User: A phenylalanine sits in a target loop, between a proline and a leucine, at the heart of this site. The target is a DUF7683 domain-containing protein from Mycobacteriaceae, possibly just one domain of it, and the design is an 89-residue minibinder.

Target: MWQLEGYNAKTEDLECEIPLPQLDSSGVRQILHIDDDQPIEPFLFEANDPATLNQLLSFSDESINVEPSLTYFLAFSSD

Starting binder: GSSSKYTVSFELDAPPRKAKYLNLGYSKDRPRQRLKLELEQDGKGNIKRASTKASSEEEAEEIIEIVREKKDYLASYGLILLENFTITQ

Folding the sequences together gives this model.
Amino acid sequence: MWQLEGYNAKTEDLECEIPLPQLDSSGVRQILHIDDDQPIEPFLFEANDPATLNQLLSFSDESINVEPSLTYFLAFSSD
Amino acid sequence: GSSSKYTVSFELDAPPRKAKYLNLGYSKDRPRQRLKLELEQDGKGNIKRASTKASSEEEAEEIIEIVREKKDYLASYGLILLENFTITQ
């Protein structure tokens, strides 16, 4: 499942995880402009651009406030 | 951060990718911490190295073993592990 991950910019510790249950890999490729022939699941993608972050948050089941002190990445979390 | 005393670095070979980081799971020493590997690209964008931080020599050695265990996983995504691991302070 895709999720947003917020990291402390100083310590680099993971401080929050925001599940994006409505986002699939096709949606990720569209949002990030990634060709179909590039793998995406093993990578972390910077998601700090406000427009990109807000677009990704639209796939959350919850209304989430962005913490401006965190650095956000888009990640695939396998179970 | 300020408690990270070591950098683990190693060589990879891969074509350009949009991402700047690999995700290899979580750190056992820091629960809820991703093993996040920063990718280094050459002037053409090819991936040539990866690195991450460690808080101890023991964690640094554990990271190296995790990366080695992931050799086939990385290769399945077009990232060829060349190794040449270094631990620096």

How do they meet?

Expert: That phenylalanine, target F43, is surrounded by binder R17, A19, L22, L39 and L79. Beside it, the binder's second strand makes backbone hydrogen bonds to target P42 and L44. All structures and binding effects here are computed, not measured. Each step mutates the template, the best binder so far.

User: What does L35->Y do, in the binder's third strand?

Expert: It ranks lower and is dropped. Neither side chain keeps contact with the target, so the interface offers no explanation.

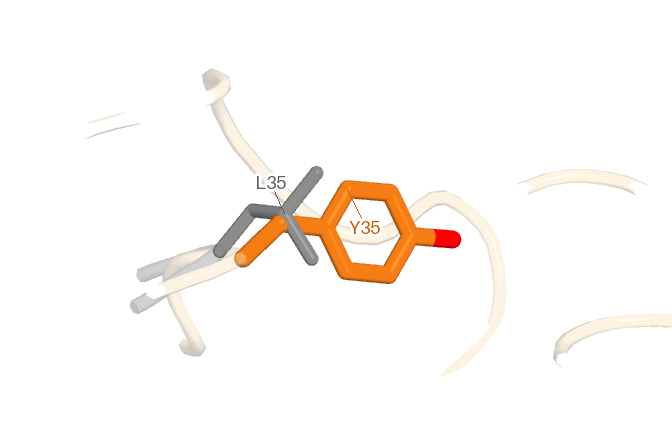
L35->Y, with no target residue near enough to draw; close-ups show old side chains in gray, new ones in orange and target residues in blue. Dashes in these pictures mark polar contacts in a single prediction; the description keeps to bonds found in a majority of the models.

User: And R17->A/Y77->E/L79->Y?

Expert: This is predicted to be very harmful, and no reliable complex emerges. Loop residues R17 and L79 and helix residue Y77 originally cover target P39, P42 and F43. Shrinking one, enlarging another and charging the third may spoil that nonpolar fit, though their effects cannot be separated.

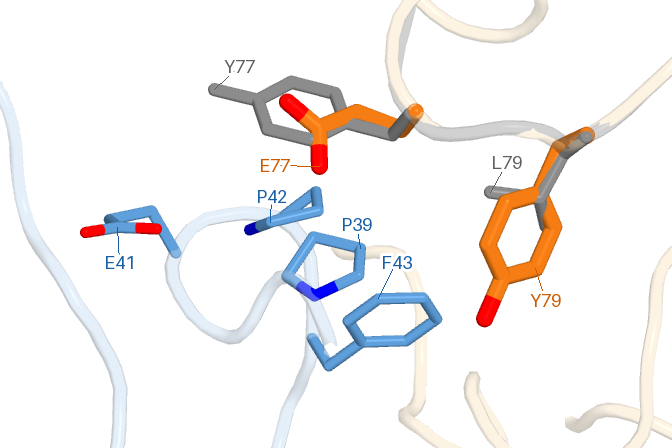
Y77->E/L79->Y overlaid on the template's pose, near target P39, E41, P42 and F43.

User: What about A19->V/R34->K/Y77->I?

Expert: It ranks far lower, with the binder's placement uncertain. In the template, A19 touches target F43 and F45, R34 forms a salt bridge with target E5, and Y77 rests against the target prolines. This step and the previous one both replace Y77, which suggests it matters without proving it.

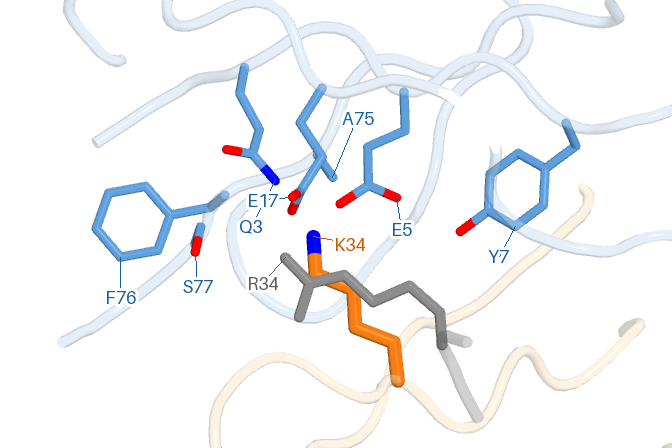
R34->K overlaid on the template's pose, near target E5, Y7 and E17.

User: How does G1->Q/K18->H/Y73->W fare?

Expert: The modelled interaction gets weaker. In its loop, H18 keeps the contact with target I34, adds F45 and hydrogen-bonds through its backbone to Q38. Helix residue W73 still meets target P42, and position 1 is peripheral either way. These contacts do not account for the decline.

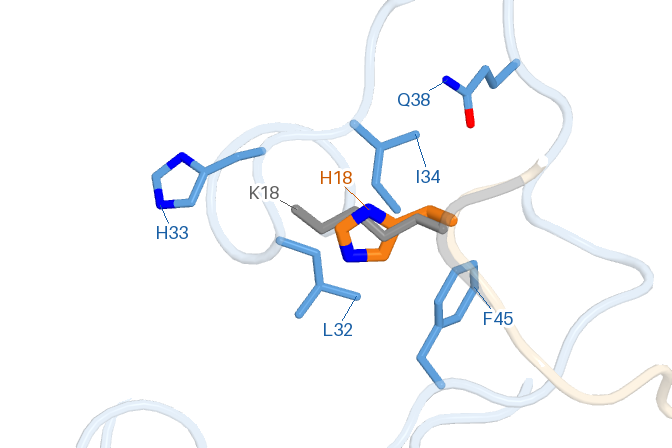
K18->H beside target I34, Q38 and F45.

User: What happens with Y21->G, in the second strand?

Expert: The ranking is about unchanged, and the template stays. Glycine keeps the backbone bond to target L44 but loses the ring's packing against L44, E46 and F73. Binder K20 gains contacts with target L44 and E46, perhaps compensating.

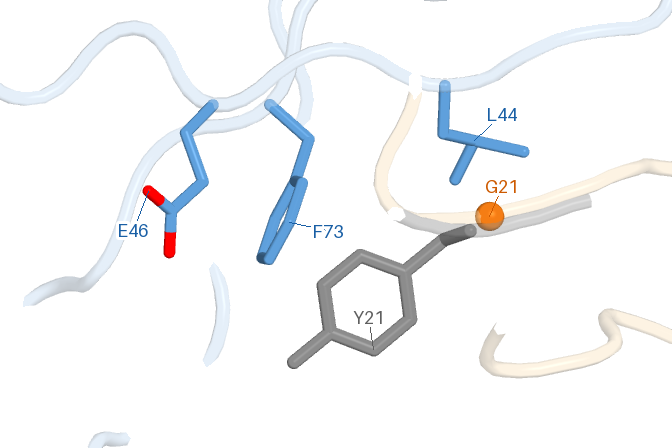
Y21->G opposite target L44, E46 and F73.

User: And N23->Y, along the same strand?

Expert: The predicted effect is negative. Tyrosine retains the backbone bond to target P42 and the contact with L44, and adds hydrogen bonds to E5 and Y7. However, binder R34 stops packing against those last two residues, so the ring may simply displace a neighbor.

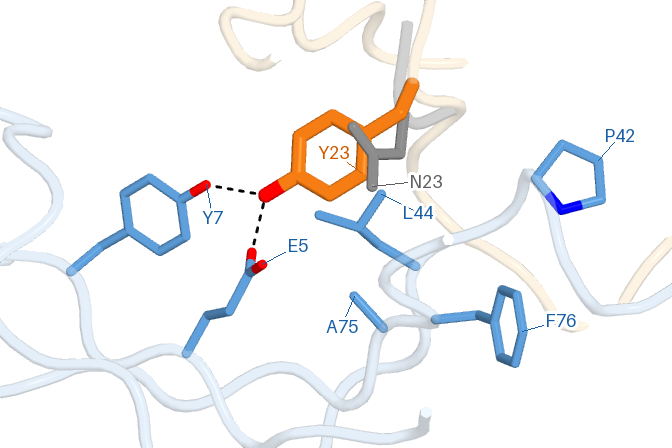
N23->Y among target E5, Y7, P42 and L44.

User: What comes of R17->M/R30->S/K36->R?

Expert: It is predicted to be harmless but no improvement, so it is not kept. M17 adds target Q38 to its contacts with P39 and F43, while S30 loses a faint touch on D13. In the third strand, R36 stays against target L44, reaches Y7 and forms a salt bridge with E12. Extra contacts need not raise the ranking.

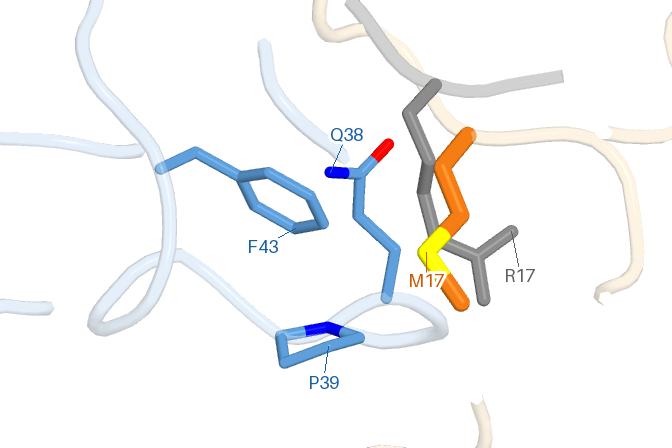
R17->M beside target Q38, P39 and F43.

User: What about Y21->E?

Expert: The modelled interaction gets much weaker, and no dependable pose is found. Glutamate would put negative charge beside target E46 and against nonpolar L44 and F73. Since glycine is tolerated on this template, the charge is a likelier cause than the missing ring.

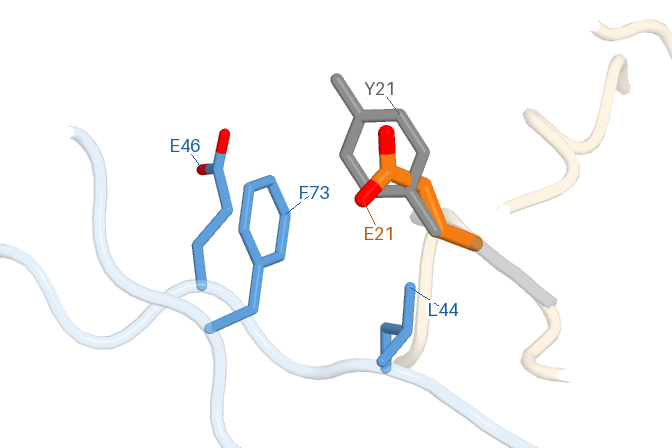
Y21->E near target L44, E46 and F73.

User: And K18->L/Y21->W/K36->I?

Expert: That ranks lower. L18 still touches target I34, and I36 still touches L44. W21 keeps its backbone bond and its packing with target L44 and F73 but misses E46. Binder R17, N23 and R34 also lose some packing, so no single mutation can be blamed.

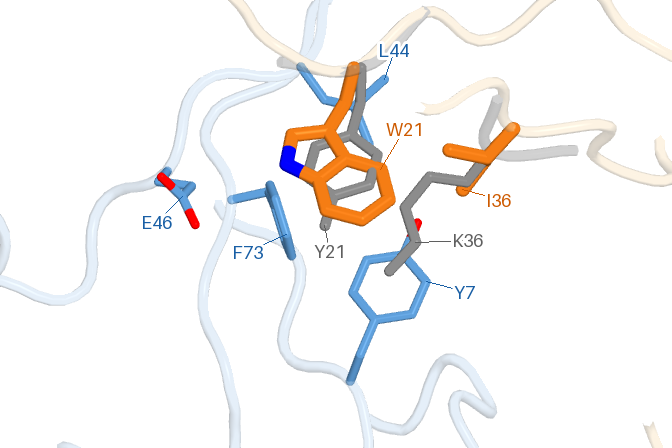
Y21->W/K36->I near target Y7, L44, E46 and F73.

User: What does R17->Y do?

Expert: It is predicted to be helpful and becomes the template. Tyrosine lies against target Q38 as well as P39 and F43, and the backbone of binder K18 now bonds to Q38, although contacts with target I34 and F45 fade. Methionine reaches the same residues in a step that gains nothing, so the advantage may come from a flat ring suiting proline and phenylalanine.

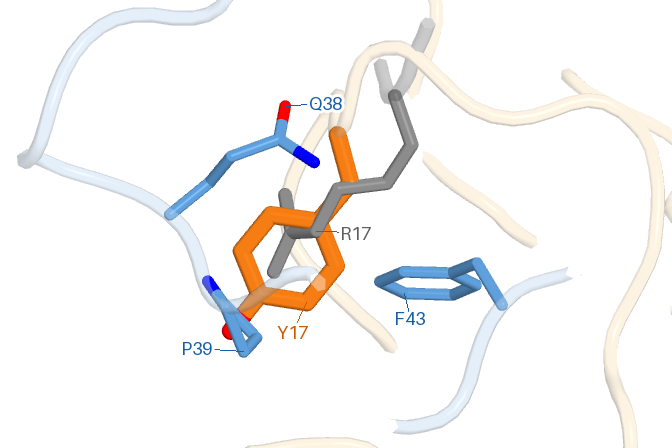
R17->Y against target Q38, P39 and F43.

User: How about N46->K, in the binder's fourth strand?

Expert: The predicted effect is neutral, and N46 stays. Neither residue has a lasting contact with the target.

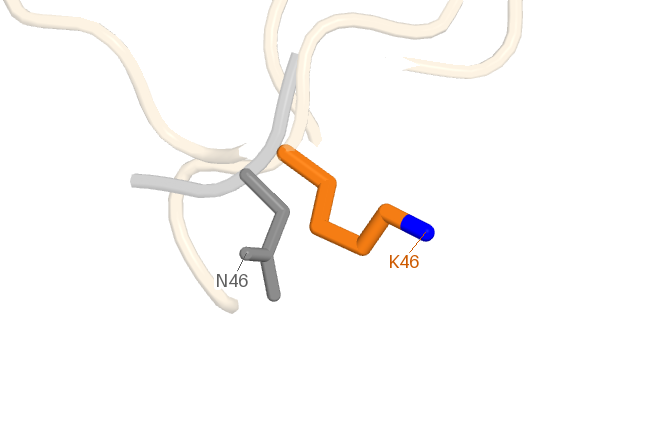
N46->K, with no target residue within drawing range.

User: And R32->K/L35->Y/L37->A?

Expert: The modelled interaction gets stronger, and all three mutations enter the template. Loop residue 32 goes from a backbone bond with target L14 to merely grazing it, while strand positions 35 and 37 still make no steady contact. Elsewhere, binder Y26 gains hydrogen bonds to target Q3 and E17, suggesting an indirect rearrangement. L35->Y alone ranks lower on the starting design, so context seems to matter, and no one mutation earns the credit.

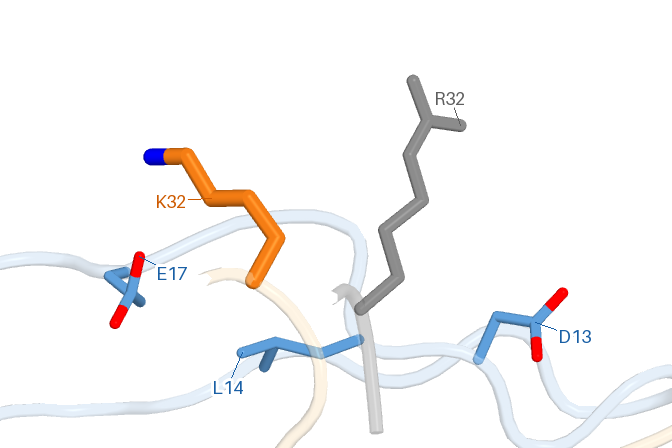
R32->K near target D13, L14 and E17.

User: What follows from Y17->V/K18->G/Y73->D?

Expert: This is predicted to be harmful. V17 reaches only target F43, losing Q38 and P39, and G18 loses the backbone bond to Q38. D73 gives up a light touch on target E41 and P42. Thinner coverage of this loop is a plausible cause, though the mutations are not isolated.

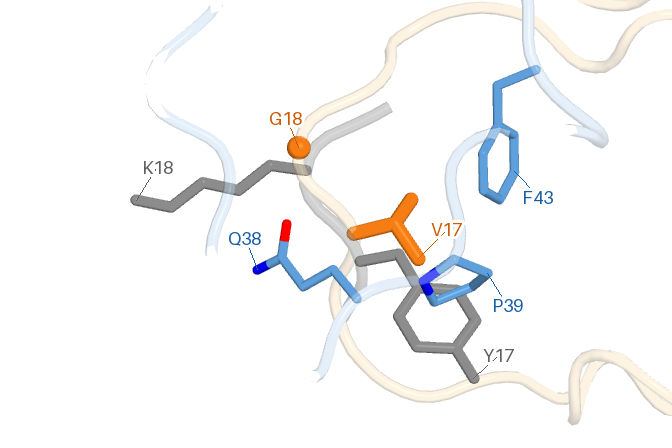
Y17->V/K18->G beside target Q38, P39 and F43.

User: What does Y21->G do on the current template?

Expert: Here it ranks lower, so Y21 stays. The backbone bond to target L44 again survives while the ring's packing goes. This time binder K20 loses a salt bridge with target E46 instead of gaining contacts, which may leave the loss uncompensated.

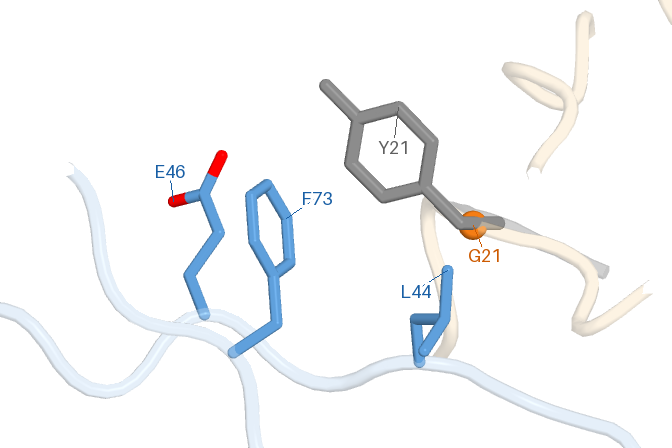
Y21->G on the updated template, opposite target L44, E46 and F73.

User: And S4->G, near the binder's N-terminus?

Expert: The ranking holds about level, and the template is unchanged. This loop position has no stable target contact with either residue.

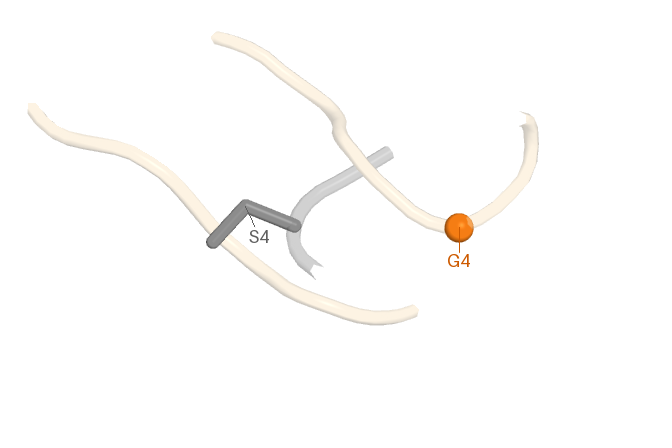
S4->G, with the old binder overlaid on the new pose and no target residue close enough to draw.

User: What about R34->S, in the third strand?

Expert: The predicted effect is positive, and the mutation is kept. Arginine's salt bridge with target E5 and its packing against E5 and L14 give way to glancing contacts. Meanwhile, binder L22 regains target P42 and binder Q33 hydrogen-bonds to target D13. Removing a long side chain may let the surfaces settle together.

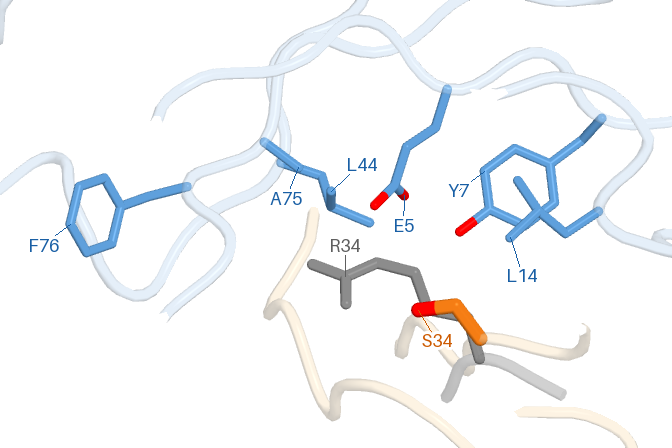
R34->S near target E5, Y7 and L14.

User: Which design comes out best overall?

Expert: The one carrying R17->Y/R32->K/R34->S/L35->Y/L37->A. It ranks far higher than the start, with a confidently predicted interface.

Final binder: GSSSKYTVSFELDAPPYKAKYLNLGYSKDRPKQSYKAELEQDGKGNIKRASTKASSEEEAEEIIEIVREKKDYLASYGLILLENFTITQ

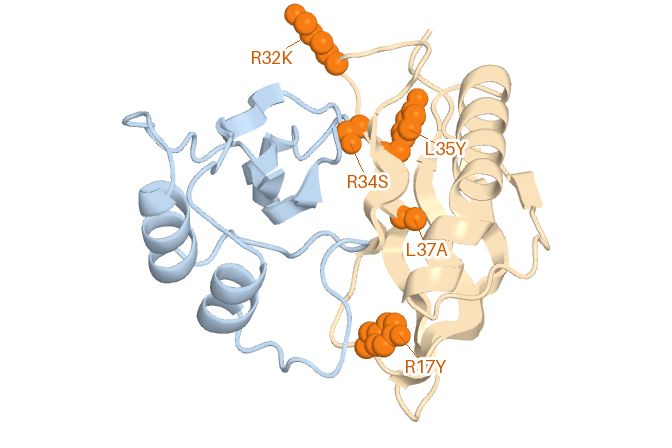
The final complex, with the target pale blue, the binder pale orange and side chains that differ from the start as orange spheres.

User: So what does this target want from a binder?

Expert: The predictions favor nonpolar and aromatic coverage of target P39, P42 and F43. That means tyrosine at binder position 17, supported by A19, L22, L39, Y73, Y77 and L79. Binder positions 21 and 23 pair through their backbones with target L44 and P42, with tyrosine preferred at 21 and asparagine over tyrosine at 23.

At the polar edge, binder Y26 hydrogen-bonds to target Q3 and E17, while binder R30 and Q33 engage target D13. In the final setting, a small serine at 34 does better than a salt-bridging arginine.

The predictions argue against negative charge at binder 21, a bulky ring at 23 and, less certainly, replacing Y77 or shrinking residue 17.